Fitting a minibinder to SsrA-binding protein

This site on bacterial SsrA-binding protein poses a mixed chemical problem: nonpolar side chains and exposed backbone lie among positively charged lysines and arginines. A binder has to cover the former while accommodating the latter.

Target sequence: MATKIIPNKRIIVQNRKVKYDYHLEEFFDAGIVLFGSEIKSLRAGKASVLDAYAEVKNGEVHLVNSYIAEYNNANKFNHDPYRIRKLLLHKKEIKRLDGKLRNKGLTLAVLSIYFNHRNLAKIEIALARGKKAYDKREVEKKQDWEREKSRVMRDKHKNL

Starting minibinder, 70 residues: SEEKLEEIADAVEAAVKELGKQLGLVGAGDANYDEEDKILILWVQLYSDDDEDPNRAINPLIDIPGVDLN

The predicted pose of the binder on its target:
Amino acid sequence: MATKIIPNKRIIVQNRKVKYDYHLEEFFDAGIVLFGSEIKSLRAGKASVLDAYAEVKNGEVHLVNSYIAEYNNANKFNHDPYRIRKLLLHKKEIKRLDGKLRNKGLTLAVLSIYFNHRNLAKIEIALARGKKAYDKREVEKKQDWEREKSRVMRDKHKNL
Amino acid sequence: SEEKLEEIADAVEAAVKELGKQLGLVGAGDANYDEEDKILILWVQLYSDDDEDPNRAINPLIDIPGVDLN
């Protein structure tokens, strides 16, 4: 795995645990459809992608379970902090992701939200295969795990 | 060429910033290029820096086919 970080990239939030929990196969940079209130909260660093993931539905890619705090100075409108957010990728990239995600065991992990050198809000995502494979979308097949072993794993998954 | 693409990205950034200035919005812009399909991809972000109405934002991604940068 080799993610090239371009100079002047300003990482706002990142999930450093993803690369220890997953084998990362392919990396993509995407735009994010944001409200102005969300952009302001991001610039203040009030966001988290710890439990975030992306999914492809109906030819679109969506960021799920990302947190962007409400912007304190907004009087009239504020966003839902956990709003599902559309990601902007070239159509060719979306087709590639859709095809790859048909593989059982692959997920689209979120690595970071950053502002690039031209001050655009971007998100780095990756096709990922779980080393420990505790993914909400895969939990259905593993519901039988709740016996003894899940006690230790429950401590690791308390925000599920 | 990478140098030509950087010049285009600079031009896009400047144009989006100027548009933002005229609209009372903060602007950011960039460009990428898909050499295989000859598509120039523009990234545009315009948003309000007004604390009383922070929710105006536009985040388009615009494809321009038929562009040869070589």

Every structure and binding outcome here is computed, not measured. Each round makes one or two swaps in the incumbent, the best design so far.

1. D49->H changes a binder loop aspartate that forms a salt bridge and a backbone hydrogen bond with target K40. The predicted binding outlook is negative, and the starting design stays. H49 keeps the hydrogen bond but not the salt bridge, probably because histidine lacks the negative charge.

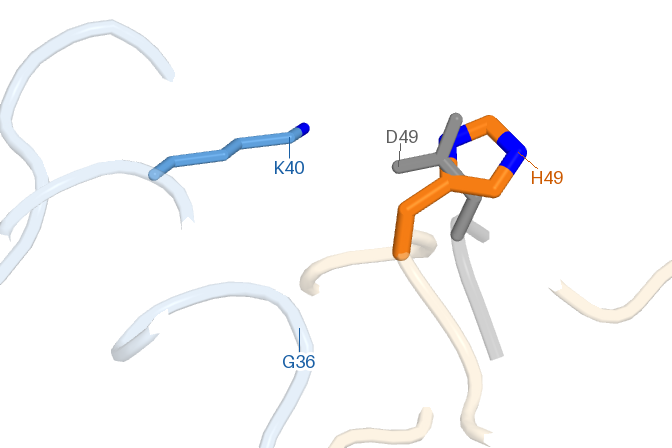
D49->H near target G36 and K40, with the old binder laid onto the new pose, the old side chain gray, the new one orange and target residues blue. Each close-up shows one of several predicted models, with close polar atoms joined by dashes; the text follows the consensus of the predictions, so the two can differ.

2. A9->R in helix 1 and D63->E in strand 3 replace residues that only graze target R118 and H90, respectively. With both in the sequence, predicted affinity is higher, and this variant becomes the incumbent. E63 lies against target H90 and K91, hydrogen-bonding to H90 and the K91 backbone, while binder D34 also engages H90. R9 puts a like charge near target R118, so glutamate's longer reach seems the likelier benefit, though this round cannot separate the swaps.

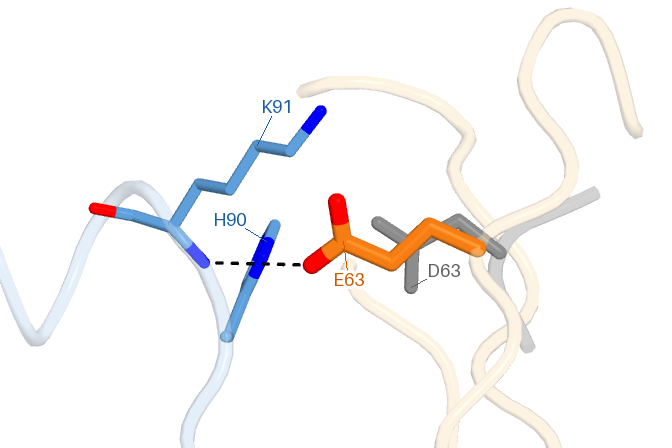
D63->E beside target H90 and K91.

3. E63->Q neutralizes the glutamate that contacts target H90 and K91. The variant is modelled as a worse binder than the incumbent and is discarded. Q63 holds H90 but loses K91, and binder D34 loses its hydrogen bond to H90. Length alone appears insufficient without the carboxylate.

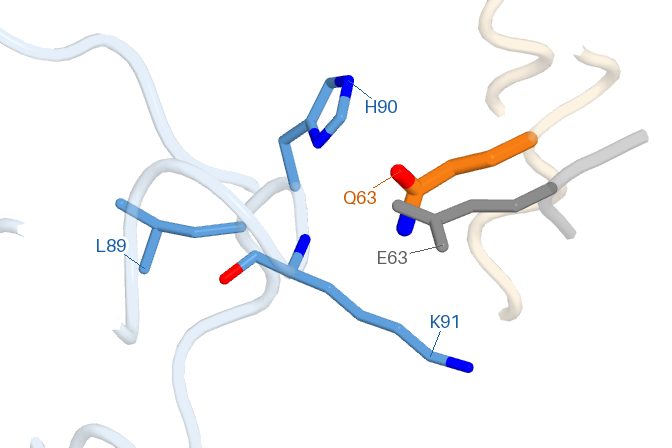
E63->Q with target L89, H90 and K91.

4. N55->G removes a loop side chain that hydrogen-bonds to target S37 and rests on F77. The variant is a keeper, predicted to bind better. G55 itself makes little contact, but binder E52 gains backbone hydrogen bonds with target N75 and K76, and binder D53 settles against K76. Glycine's flexibility may let the loop fit more closely.

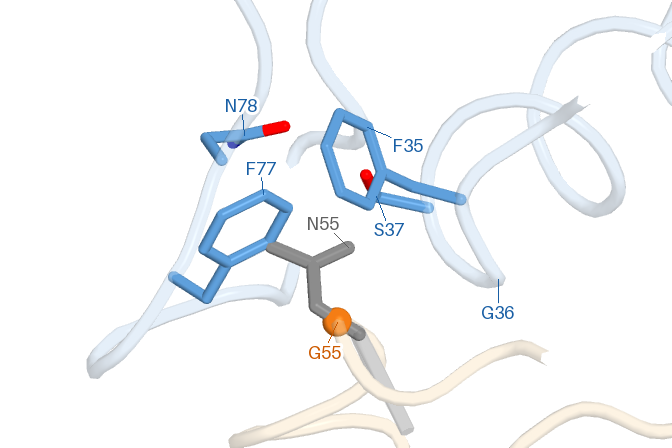
N55->G near target F35, G36, S37 and F77.

5. Y47->Q replaces a strand 2 tyrosine that covers target G36 and I39 and hydrogen-bonds to R43. The complex is expected to form less readily, so Y47 stays. Of these partners Q47 retains only target I39. Binder Q45 gains contacts, but apparently these cannot make up for the ring and its hydroxyl.

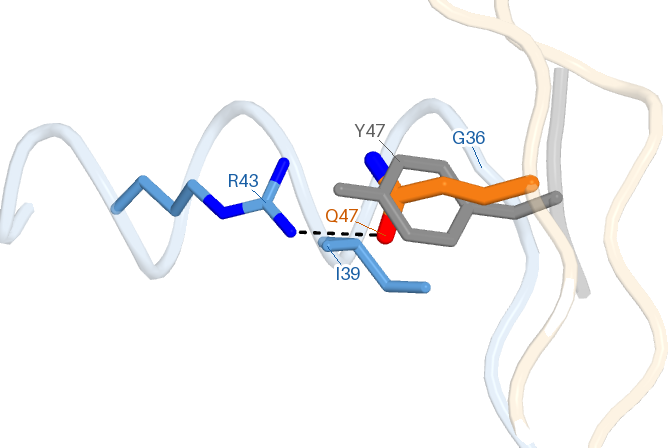
Y47->Q with target G36, I39 and R43.

6. E13->G removes a helix 1 side chain that lies along target R118 in a salt bridge, while S48->D alters a loop residue skimming target G36 and K40. The pair is computed to be affinity-reducing and is dropped. G13 has no stable contact, and D48 hardly reaches K40. The lost charge pair is a plausible cause, though neither swap is tested alone.

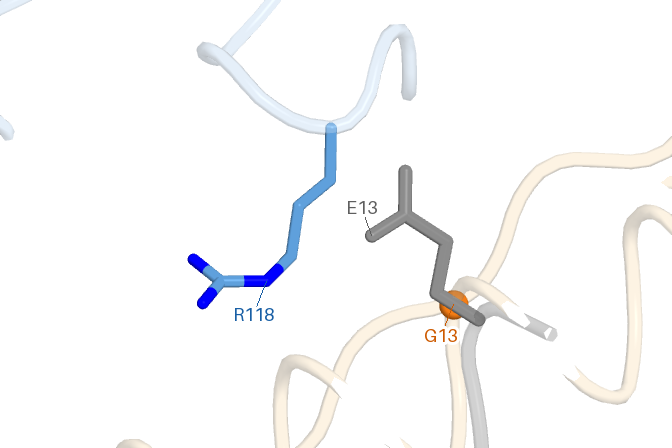
E13->G beside target R118.

7. E63->D shortens the acid that hydrogen-bonds to target H90 and K91. The predicted outlook is strongly negative, and E63 stays. D63 scarcely reaches either residue, and binder D34 and I39 lose contact with H90. Since the charge is unchanged, this reversal points to reach and supports crediting E63 in round 2.

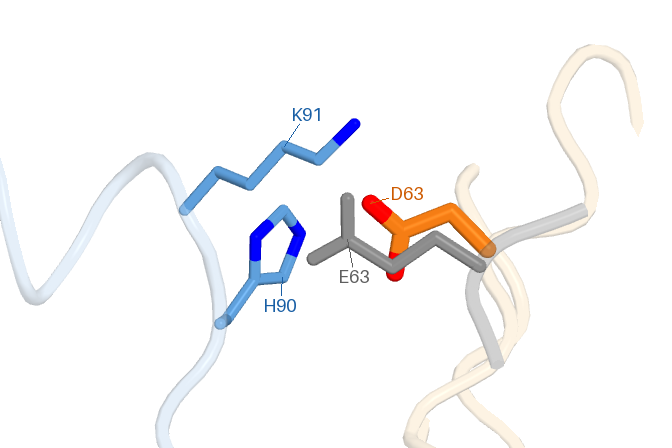
E63->D beside target H90 and K91.

8. A57->Q enlarges a loop residue resting on target F35, and E63->T replaces the glutamate at target H90 and K91. Once both are in place, predicted affinity is lower, so neither is kept. Q57 spreads across target V33, L34 and F35, but T63 touches H90 without hydrogen bonding. Binder D34 also loses target H90, and binder E36 its salt bridge to target K92. These losses may outweigh any benefit from Q57.

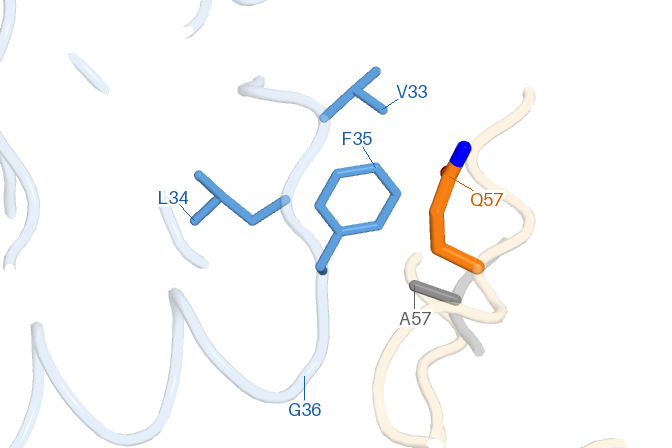
A57->Q with target V33, L34, F35 and G36.

9. Y47->Q and E63->Q together replace the tyrosine at target G36, I39 and R43 and the glutamate at target H90 and K91. The variant is modelled as a far worse binder than the incumbent and is set aside. Q47 keeps only target I39, and Q63 only a hydrogen bond to H90. The penalties of rounds 3 and 5 appear to accumulate.

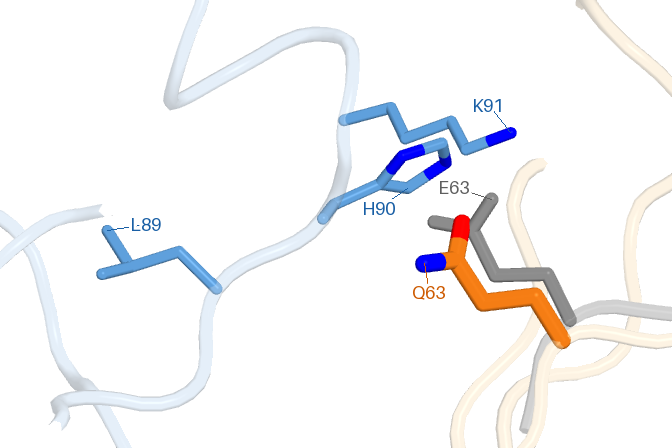
E63->Q near target L89, H90 and K91.

10. Q45->W changes a strand 2 glutamine that touches target I39 and hydrogen-bonds to the A121 backbone. This variant is one to drop, with weaker binding predicted. W45 contacts target L34, I39, L120 and A121 but gives up the hydrogen bond. Satisfying the target's backbone may matter more here than covering extra surface.

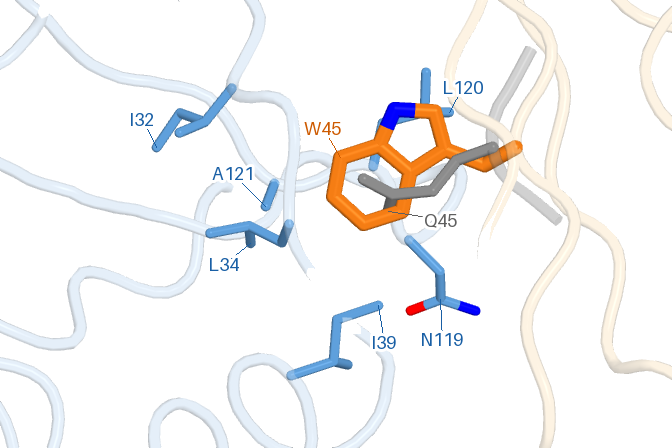
Q45->W among target L34, I39, L120 and A121.

11. I39->T makes the binder's own I39, a strand 2 residue leaning on target H90, smaller and more polar. The complex is predicted to form about as readily, and the incumbent stays. T39 still touches H90, which suggests either side chain suffices. Binder D37 takes over hydrogen bonding to H90 from binder D34 but loses its salt bridge to target K92.

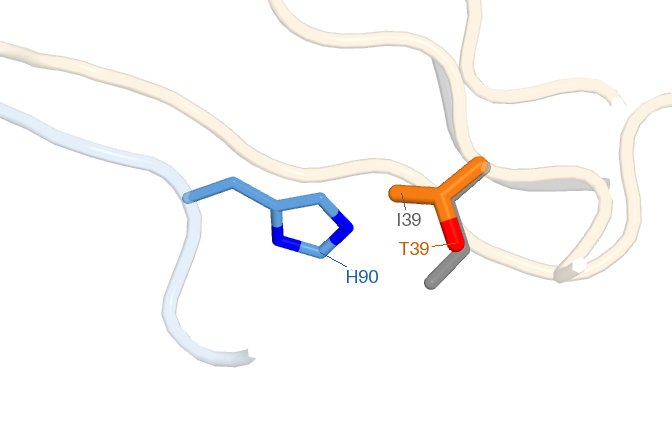
I39->T beside target H90.

12. E13->D shortens the acid paired with target R118, and D34->N neutralizes a strand 1 residue that hydrogen-bonds to target H90 and forms a salt bridge with K92. The pair is computed to be strongly affinity-reducing and is rejected. D13 keeps its salt bridge but no longer lies along R118. N34 nearly disengages, and binder E36 loses K92 too. The missing charge at 34 is a likely contributor, although its effect is not isolated.

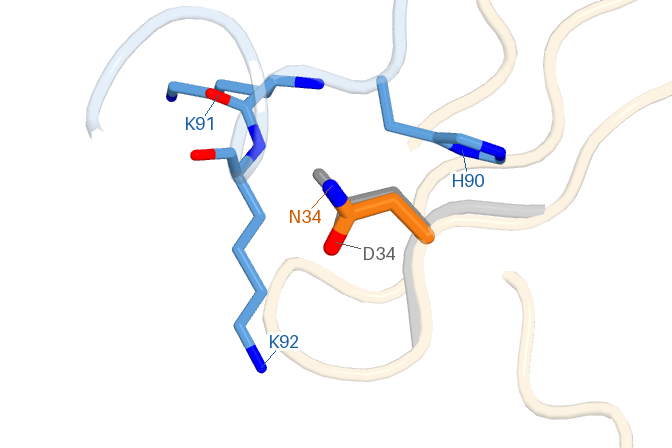
D34->N near target H90, K91 and K92, with the old binder laid onto the new pose.

13. P54->L replaces a loop proline that touches target S37, K40 and A74 and makes backbone hydrogen bonds with G36 and S37. The predicted outlook is positive, and L54 joins the incumbent. Leucine preserves those contacts and also nestles against target G36 and Y71, probably filling the local space better. Nearby, binder D51 gains backbone pairing with target N75 as binder E52 loses its own.

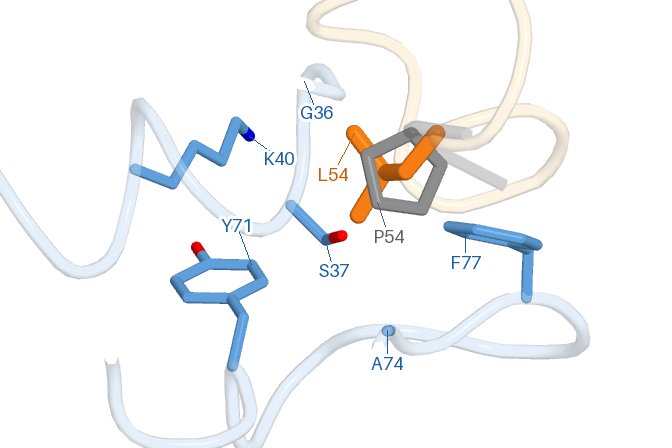
P54->L among target G36, S37, K40, Y71 and A74.

14. W43->I shrinks a strand 2 residue lying over target G31, L88 and L120. The prediction is no real gain or loss, so W43 stays. I43 touches only L120, and the contacts do not explain why this costs so little.

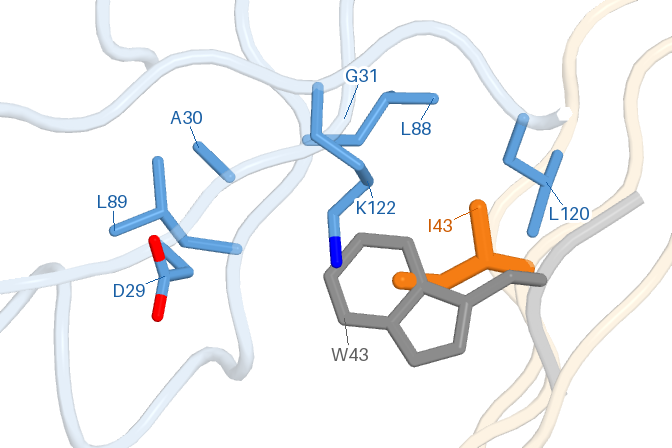
W43->I with target G31, L88 and L120.

15. D37->Y replaces a loop acid paired with target K92, and N59->F a loop asparagine that touches target V33 and hydrogen-bonds to the L34 backbone. With both in the sequence, expected affinity is far lower, and the incumbent stays. The variant cannot be placed reliably on the target, so its contacts are unknown. Lost polar interactions or added bulk at either position could be responsible.

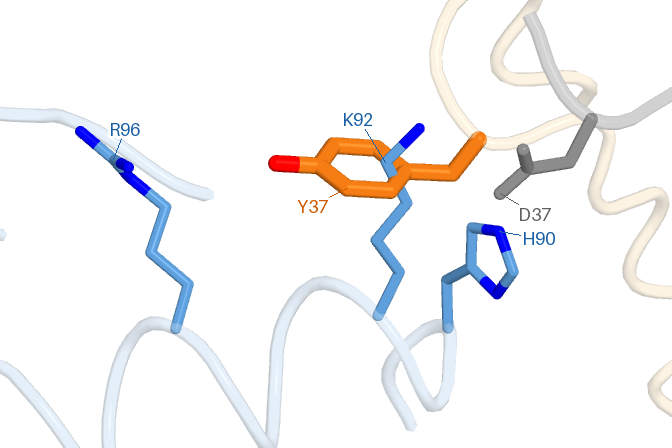
D37->Y near target H90, K92 and R96, with the variant laid onto the earlier design's pose.

16. G29->L adds bulk to a strand 1 position just brushing target R118 and L120, while L54->V shortens the leucine at target G36, S37, K40, Y71 and A74. The variant is modelled as a worse binder than the incumbent and is not kept. L29 contacts target N116 and R118, but binder D30 loses its salt bridge to R118, and V54 no longer rests against G36 or A74. Either change could explain the decline.

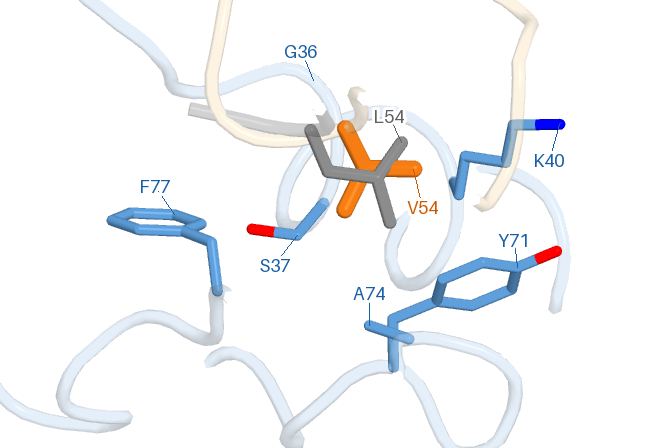
L54->V among target G36, S37, K40, Y71 and A74.

The best design overall is the incumbent from round 13, carrying A9->R, P54->L, N55->G and D63->E. It is predicted to bind far better than the starting design, with a confidently modelled interface.

Final sequence: SEEKLEEIRDAVEAAVKELGKQLGLVGAGDANYDEEDKILILWVQLYSDDDEDLGRAINPLIEIPGVDLN

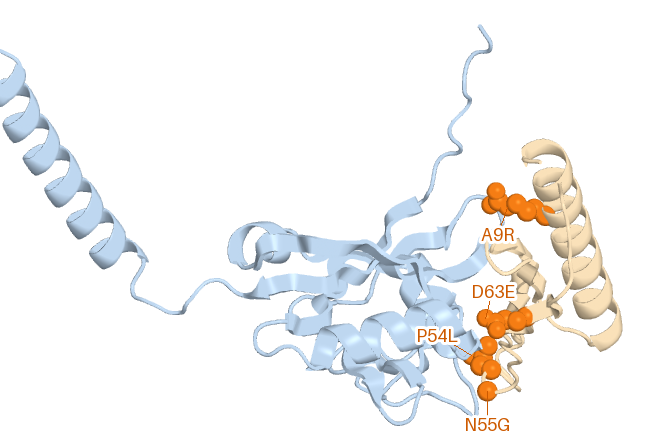
The final complex, with the target pale blue, the binder pale orange and side chains that differ from the start as orange spheres.

The predictions favor acids facing the target's basic patches: binder E6, D10, E13 and D30 around target R118, binder D34, E36 and D37 at target K92, and binder D49 and D51 near target K40. At binder position 63 they favor glutamate, whose combined charge and reach seem to suit target H90 and K91. R9 is carried along without evidence of its own benefit.

Between these patches, they favor binder residues that combine surface contact with hydrogen bonding, notably Q45 and Y47, along with leucine at 54 and glycine at 55 in the loop. Binder position 39 tolerates threonine, and 43 tolerates isoleucine. They disfavor shortening or neutralizing E63, removing interface acids, and trading polar contacts for aromatic bulk.